# Mutating a nanobody against an ArsR-type helix-turn-helix protein

The surface this nanobody covered, on an ArsR-type helix-turn-helix protein from Micrococcales, comprised neighbouring strands, the acidic loop leading out of one of them, and the ends of nearby helices. Structures and binding outcomes alike came from computation, and nothing was measured.

Target: MVFGANPLRGAIIRLLALNPEGMTSGAIQRELNTTYQTVFRHLQEMESTGIVTSDAGEKRQGQRVIYVLDSSALRAALHGYEAYLLGG

Starting nanobody: QVQLVESGGGLVQPGGSLRLSCAASGFTGKIFAAGWYRQAPGKQRELVARFNSRGNTNYADSVKGRFTISGDNAKNTVYLQMNSLKPEDTAVYYCNALIRDDEDRGYYDSYWGQGTQVTVSS

A model of the two together, with the target as the first chain:
Amino acid sequence: MVFGANPLRGAIIRLLALNPEGMTSGAIQRELNTTYQTVFRHLQEMESTGIVTSDAGEKRQGQRVIYVLDSSALRAALHGYEAYLLGG
Amino acid sequence: QVQLVESGGGLVQPGGSLRLSCAASGFTGKIFAAGWYRQAPGKQRELVARFNSRGNTNYADSVKGRFTISGDNAKNTVYLQMNSLKPEDTAVYYCNALIRDDEDRGYYDSYWGQGTQVTVSS
Repeated sequence: MVFGANPLRGAIIRLLALNPEGMTSGAIQRELNTTYQTVFRHLQEMESTGIVTSDAGEKRQGQRVIYVLDSSALRAALHGYEAYLLGG
Repeated sequence: QVQLVESGGGLVQPGGSLRLSCAASGFTGKIFAAGWYRQAPGKQRELVARFNSRGNTNYADSVKGRFTISGDNAKNTVYLQMNSLKPEDTAVYYCNALIRDDEDRGYYDSYWGQGTQVTVSS
């Protein structure tokens, strides 16, 4: 809801926080009962901002990519958003 | 607690080589990814080379074929071999690692070294 203005993005972040060792996009998709395309879009966006990191390479070699939450990056993003909302 | 210590920077002529090292210590747990970023004066910090626990590597286009990242898991150390150096490579190079310290919170956090200066000048 608040962060990212999309409840699904928040749910993905929460799942990764509850599974700090990481999850595949398939596991996230199954847990949230949503589409692959939707999960992939959010993961790519969060990876581009550094909130999420994966074990994929420059070229995909395997089929099972693990995504992990970077808690420092998440906290920094939340702090920045709070400052923006309060007129910073 | 977690500490990243870089070494190997310095002054070198164009076409020369340097090898950077980054030793990670002060944790019990796993490194998910580690690598090198650089920041030139007046520019944003940019990725140079990074690898992850699966062994996949990622290089900036500007360094492909010239730089090689490697690691020694037994020593928790990451290396950057920099060959065919150009004046454009001049920057402070920072080690970065995404580390999960089991004794802390069990989350992955990003840690940064203090940086090491690389200067390529004729």

Numbering runs sequentially along each chain, without an antibody scheme. In the starting model, the binder's CDR1 and CDR2 lay along the target from Thr53 to Gly57, while CDR3 reached the target's Ala17, Pro20 and the stretch from Val68 to Ser72. Every mutation was made in the binder and judged against the parent sequence, meaning the best design up to that point.

## 1. D104L

The D104L mutant was predicted to bind on par with the parent sequence, which was kept. Neither aspartate nor leucine at this CDR3 position made steady contact with the target, which may explain why losing the charge mattered little. Elsewhere, the binder's Phe32 gained packing against the target's Ile66.

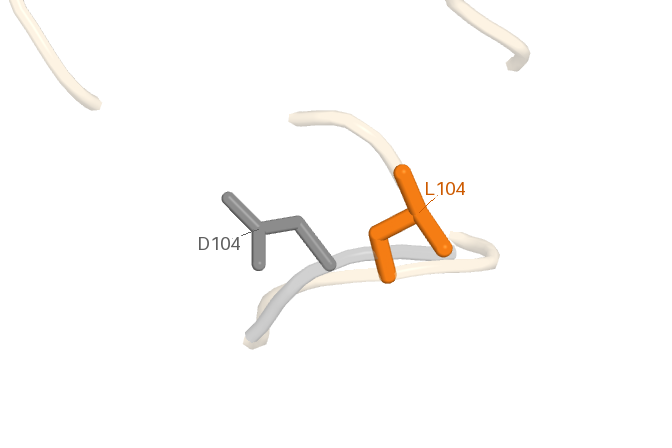
D104L, with no target residue near enough to draw; close-ups show old side chains in gray, new ones in orange and target residues in blue. These views use one predicted model apiece and draw its polar contacts as dashes; the text counts only contacts that most of the models share.

## 2. Y107F and D109K

For Y107F with D109K, computed affinity decreased, and the pair was dropped. In CDR3, Tyr107 had packed on the target's Ala17 and Ser71, while Asp109 had hydrogen-bonded to its Ser71 and Ser72. The mutant had no reliable pose, so the lost hydroxyl and the reversed charge could not be judged separately.

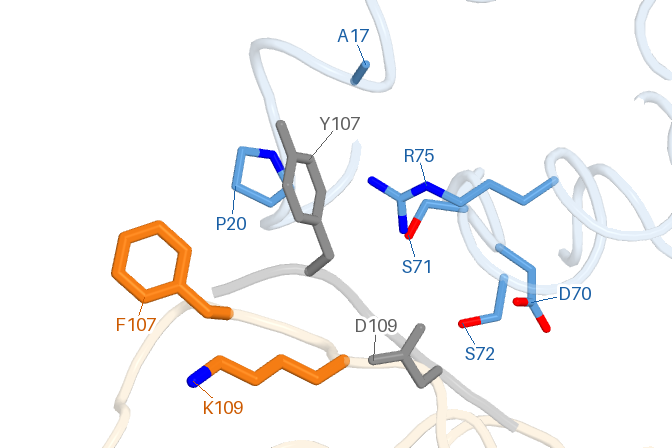
Y107F and D109K near the target's Ala17, Ser71, Ser72 and Arg75.

## 3. F32Y and N52Y

With F32Y and N52Y, modelled association deteriorated sharply, leaving no trustworthy pose. Phe32 in CDR1 had rested on the target's Thr53, Ser54, Asp55 and Val68, and Asn52 in CDR2 had hydrogen-bonded to the backbone of its Asp55 and Ala56. Either tyrosine may have crowded this closely fitted patch.

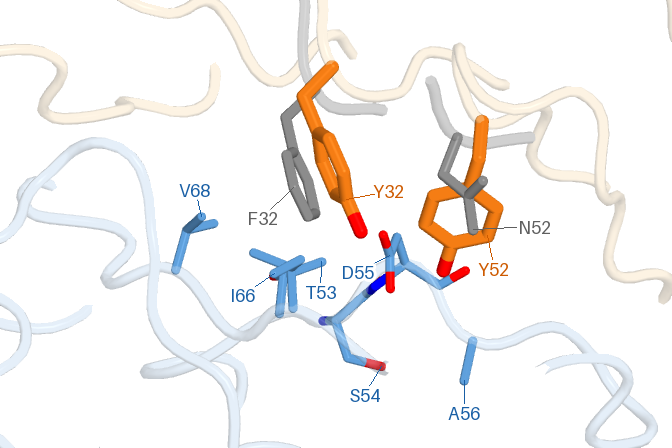
F32Y and N52Y on the parent's pose, near the target's Thr53 to Ala56 and Val68.

## 4. R54L and L98N

The R54L and L98N mutant was expected to bind far more weakly than the parent sequence. Arg54 in CDR2 had formed a salt bridge with the target's Asp55 and hydrogen-bonded to the backbone of its Arg64. Leu98 in CDR3 had packed on the target's Thr53 and Asp70. Leucine cannot supply the former's polar bonds, and asparagine offers less nonpolar surface than the latter, but no dependable pose emerged to show which mattered.

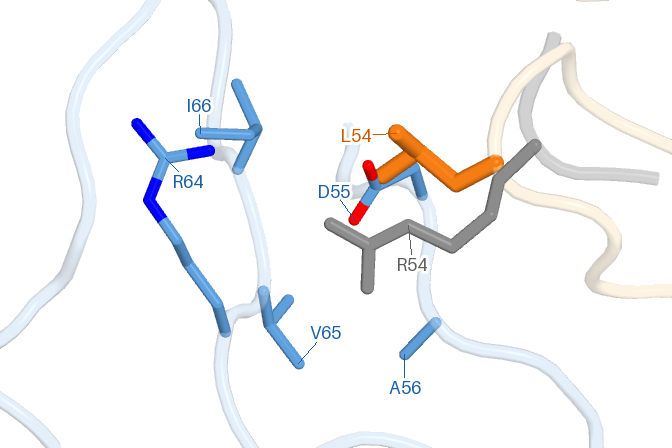
R54L on the parent's pose, near the target's Asp55 and Arg64.

## 5. R54T and S110E

For R54T with S110E, predicted affinity fell steeply, and the complex could not be placed with confidence. Threonine was probably too short to replace Arg54 against the target's Asp55 and Arg64. In CDR3, Ser110 had hydrogen-bonded to the target's Asp70 and Ser72, and a glutamate there could have repelled Asp70.

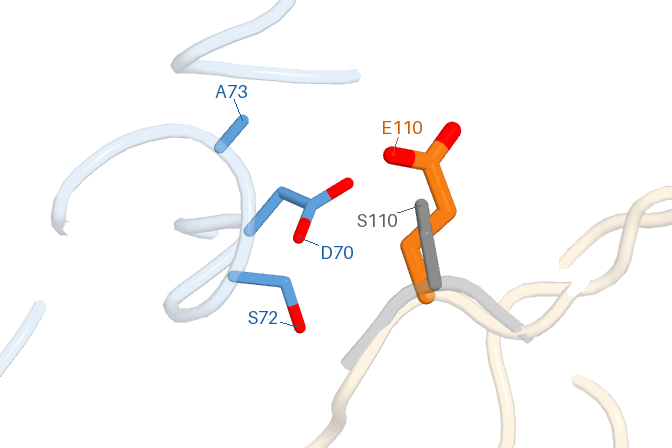
S110E on the parent's pose, near the target's Asp70, Ser72 and Ala73.

## 6. R105A

With R105A, computed association weakened greatly, and no reliable pose remained. Arg105 in CDR3 had merely sat near the target's Arg75, a like charge, so the contacts did not explain the loss. The arginine may have helped shape its own loop.

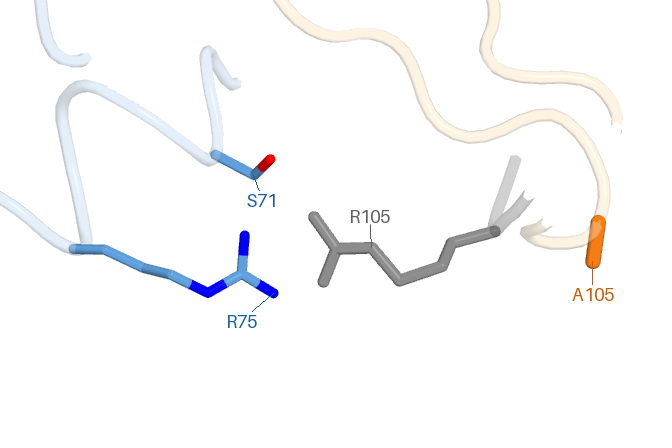
R105A on the parent's pose, near the target's Ser71 and Arg75.

## 7. L98Y

The L98Y mutant was predicted to bind more weakly than the parent sequence. Tyrosine still packed on the target's Thr53 and Asp70, and the binder's Arg50 gained a hydrogen bond to Thr53. However, the binder's Asn52 and Ser110 lost hydrogen bonds to the target's Ala56 and Ser72, respectively, suggesting that the ring disturbed the surrounding fit.

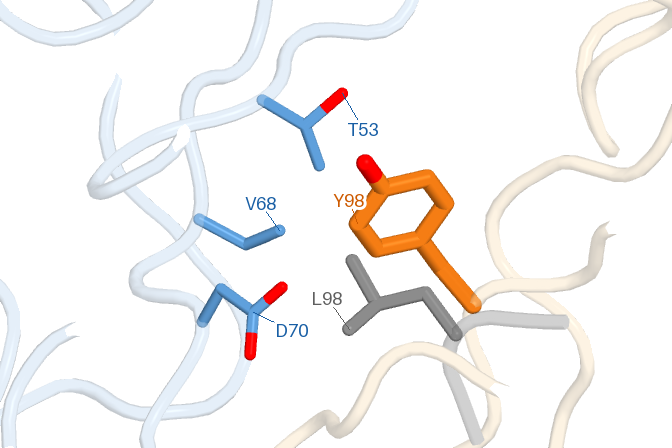
L98Y near the target's Thr53, Val68 and Asp70.

## 8. A34M and Y108H

For A34M with Y108H, modelled affinity increased, and this mutant became the parent sequence. In CDR3, His108 kept the tyrosine's packing on the target's Val68 and its backbone bonds to Ser71, and added a hydrogen bond to the backbone of Pro20. The binder's Tyr59 also gained a backbone hydrogen bond to the target's Glu58. Position 34 in CDR1 had no steady target contact before or after. This mutant alone could not apportion the credit.

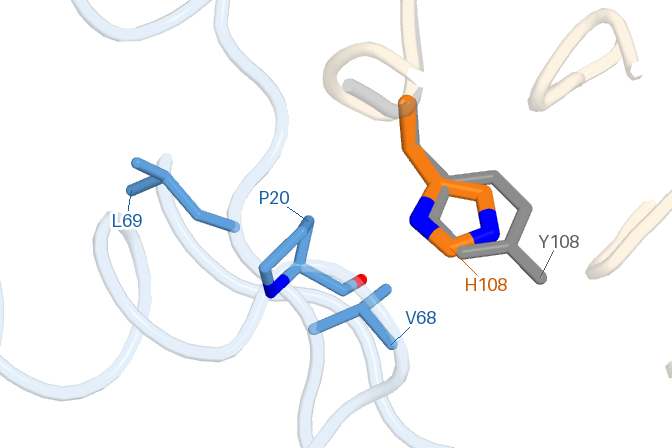
Y108H near the target's Pro20, Val68 and Leu69.

## 9. H108Y

With H108Y, predicted association held, and the parent sequence kept His108. The restored tyrosine packed on the target's Pro20 instead of hydrogen-bonding to it, and the binder's Tyr59 lost its bond to the target's Glu58. Since either ring served, the preceding gain probably owed more to Met34, perhaps through packing within the nanobody.

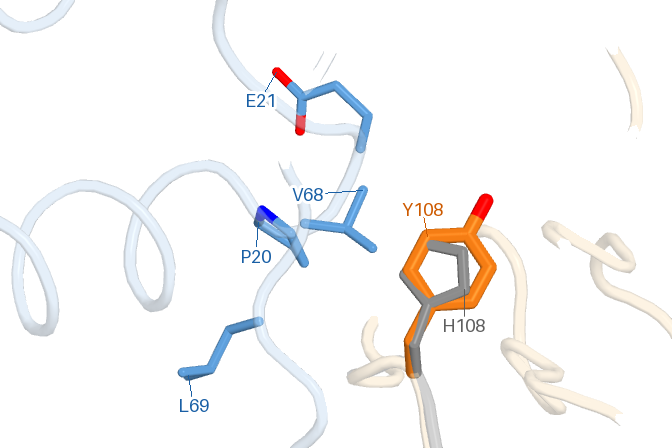
H108Y near the target's Pro20, Glu21, Val68 and Leu69.

## 10. D109Y

The D109Y mutant was expected to bind more strongly and became the parent sequence. Tyrosine traded the aspartate's hydrogen bonds with the target's Ser71 and Ser72 for packing on Ser71. The binder's Arg100 and Tyr107 lost packing on the target's Pro20 and Ser71, respectively. Covering the helix end with a neutral ring, while removing a negative charge near the target's Asp70, apparently outweighed these losses.

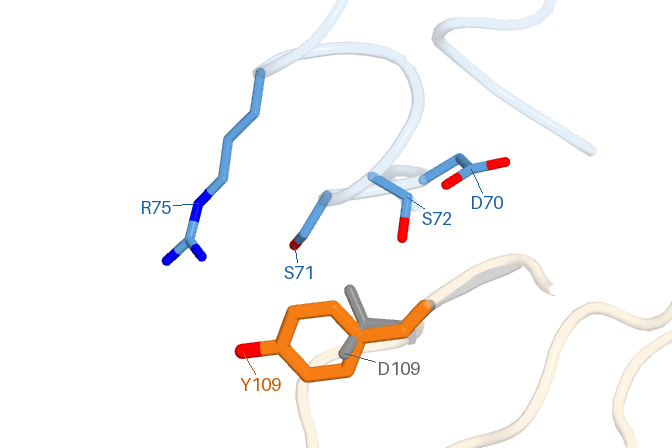
D109Y near the target's Asp70, Ser71, Ser72 and Arg75.

## 11. R54K and G106V

For R54K with G106V, computed affinity dropped far below that of the parent sequence. Lys54 preserved the arginine's contacts with the target's Asp55 and Arg64, and Val106 in CDR3 packed on its Pro20, which glycine had only grazed. The contacts offered no explanation, though valine may have restricted a bend that glycine allowed.

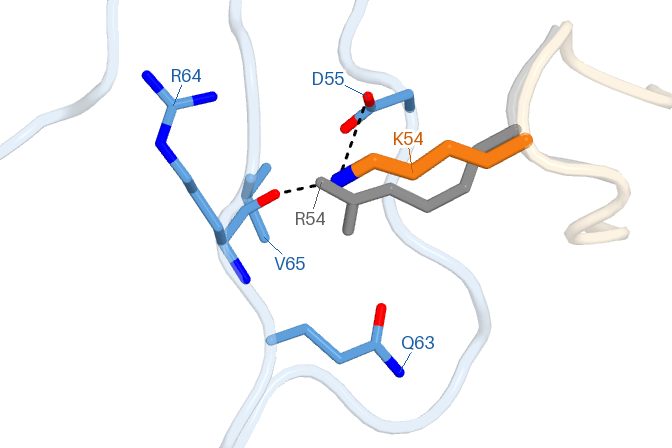
R54K near the target's Asp55, Gln63, Arg64 and Val65.

## 12. G106W

With G106W, modelled association deteriorated severely. Trp106 and the binder's Arg100 both gained packing on the target's Pro20, but the binder's His108 lost its hydrogen bond there. The added contact probably came at the expense of the loop shape that glycine permitted.

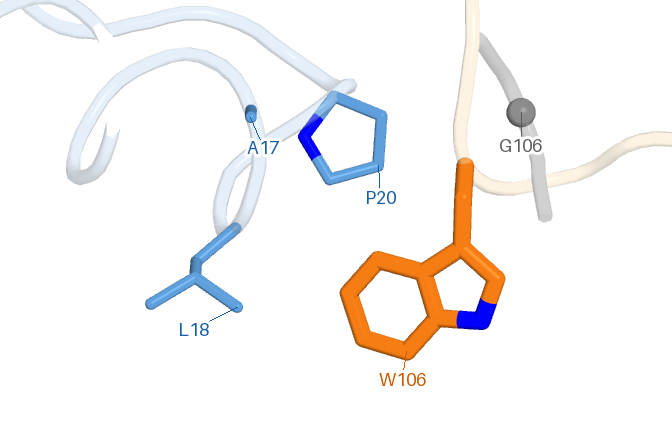
G106W near the target's Ala17, Leu18 and Pro20.

## 13. L98K

The L98K mutant was predicted to bind more weakly than the parent sequence. Lysine kept the packing on the target's Thr53 and replaced that on Asp70 with a salt bridge. The charge pair may not have repaid the cost of stripping water from lysine in a spot that suited leucine.

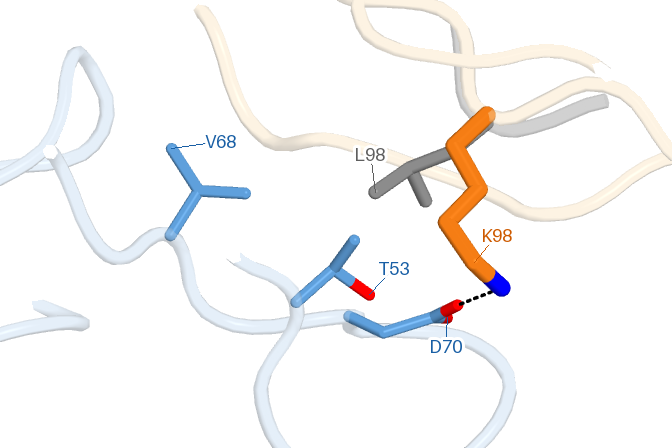
L98K near the target's Thr53, Val68 and Asp70.

## 14. R50S and T57I

For R50S with T57I, predicted affinity decreased greatly, with no credible pose. In CDR2, Arg50 had only brushed the target's Thr53, and Thr57 its Gly57 and Glu58. Such light contacts did not account for the loss, although either residue might have supported the loop.

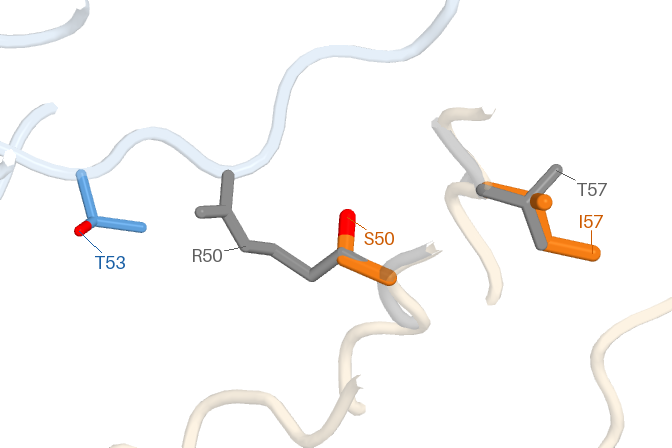
R50S and T57I on the parent's pose, with the target's Thr53.

## 15. R54K

With R54K alone, computed association held, and the parent sequence kept arginine. Lysine lost the salt bridge to the target's Asp55 but still packed there and hydrogen-bonded to the backbone of its Arg64. A long, positive side chain seemed sufficient, which pointed to G106V as the likely problem in mutant 11.

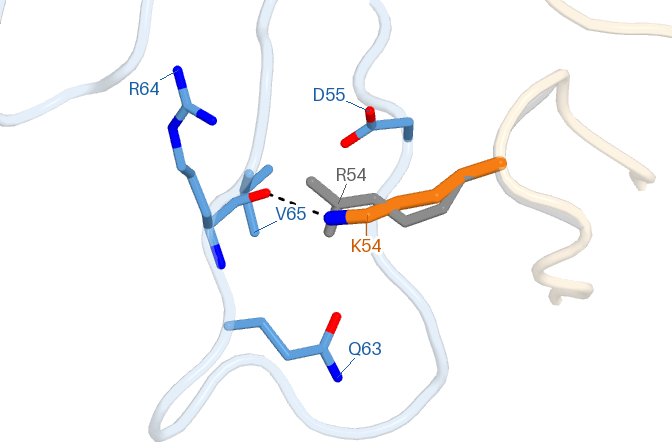
R54K near the target's Asp55, Gln63, Arg64 and Val65.

## 16. N52W

The N52W mutant was expected to bind more weakly than the parent sequence. Tryptophan gave up the asparagine's hydrogen bonds to the target backbone and packed on Thr53, Ser54 and Asp55. It apparently displaced the binder's Phe32, which left those residues for the target's Glu21. New contacts from the binder's Arg50 and Arg54 did not compensate.

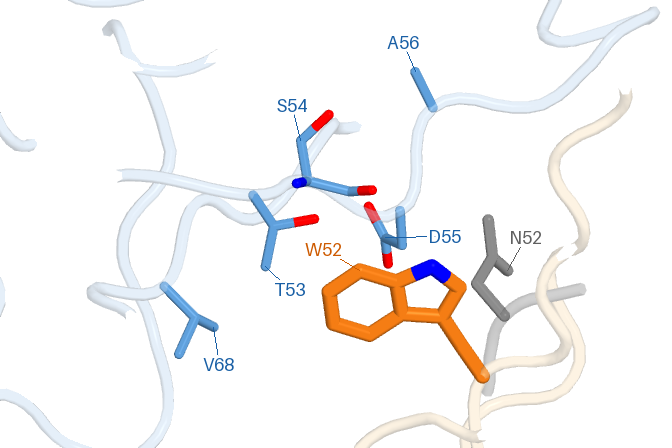
N52W near the target's Thr53 to Ala56 and Val68.

## 17. R54E and G106I

For R54E with G106I, modelled affinity fell sharply. Glu54 lost the salt bridge and the backbone hydrogen bond, and set a negative charge beside the target's Asp55. Ile106, like glycine, scarcely reached the target's Pro20. Charge repulsion, a stiffer loop or both could have been responsible.

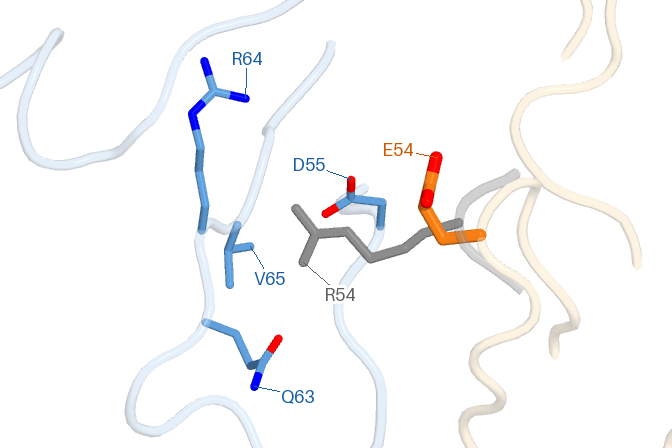
R54E near the target's Asp55, Gln63, Arg64 and Val65.

## 18. R50Q and R54Y

With R50Q and R54Y, predicted association deteriorated greatly, and the pose became uncertain. The binder lost both Arg50, which had grazed the target's Thr53, and Arg54, which had paired with its Asp55. Less positive charge facing this acidic region was a plausible cause, but neither mutation was isolated.

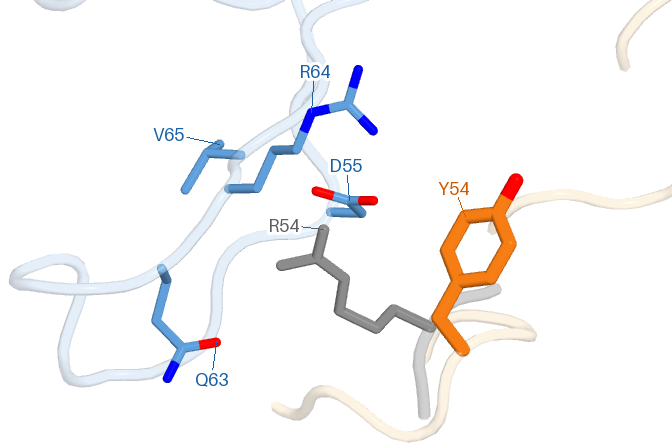
R54Y on the parent's pose, near the target's Asp55 and Arg64.

## 19. L98V and Y109F

The L98V and Y109F mutant was predicted to bind more weakly than the parent sequence. Phe109 still packed on the target's Ser71, but the shorter Val98 hardly reached its Thr53 and Asp70. The binder's Arg50 and Ser110 gained hydrogen bonds to those two residues, respectively. Lost packing was the more visible explanation, though the missing hydroxyl may have contributed.

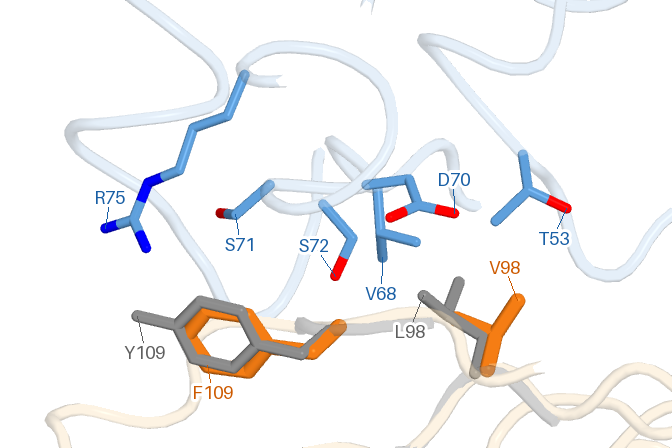
L98V and Y109F near the target's Thr53, Asp70 and Ser71.

## What the predictions favored

The best design was mutant 10, carrying A34M, Y108H and D109Y. It had a confidently modelled interface and was predicted to bind far better than the starting nanobody.

Final nanobody: QVQLVESGGGLVQPGGSLRLSCAASGFTGKIFAMGWYRQAPGKQRELVARFNSRGNTNYADSVKGRFTISGDNAKNTVYLQMNSLKPEDTAVYYCNALIRDDEDRGYHYSYWGQGTQVTVSS

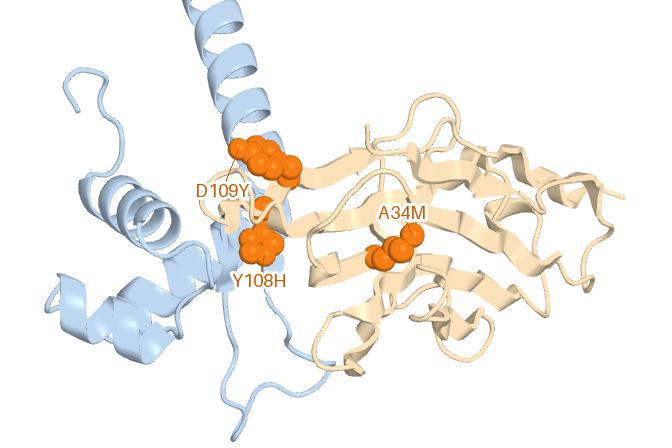
The final complex, with the target pale blue, the binder pale orange and side chains that differ from the start as orange spheres.

Along the target's Thr53 to Glu58, the favored binder kept Phe32 for packing, compact asparagines at 52, 56 and 58 for bonding to the backbone, and arginine or lysine at 54 facing Asp55. Its Tyr59 backbone and framework Lys64 engaged the target's Glu58.

In CDR3, the predictions favored leucine at 98 against the target's Thr53 and Asp70, histidine or tyrosine at 108 over Val68, and tyrosine over aspartate at 109 against Ser71. The binder's Tyr107 covered the target's Ala17 and Pro20, and its small, polar Ser110 bonded to Asp70 and Ser72. Met34 appeared to help indirectly.

The models discouraged bulk at binder position 52, aromatic or charged replacements at 98, and loss of Arg105 or Gly106. Removing the positive charge at 54 or replacing Arg50 also looked risky, although both were tried only alongside other mutations.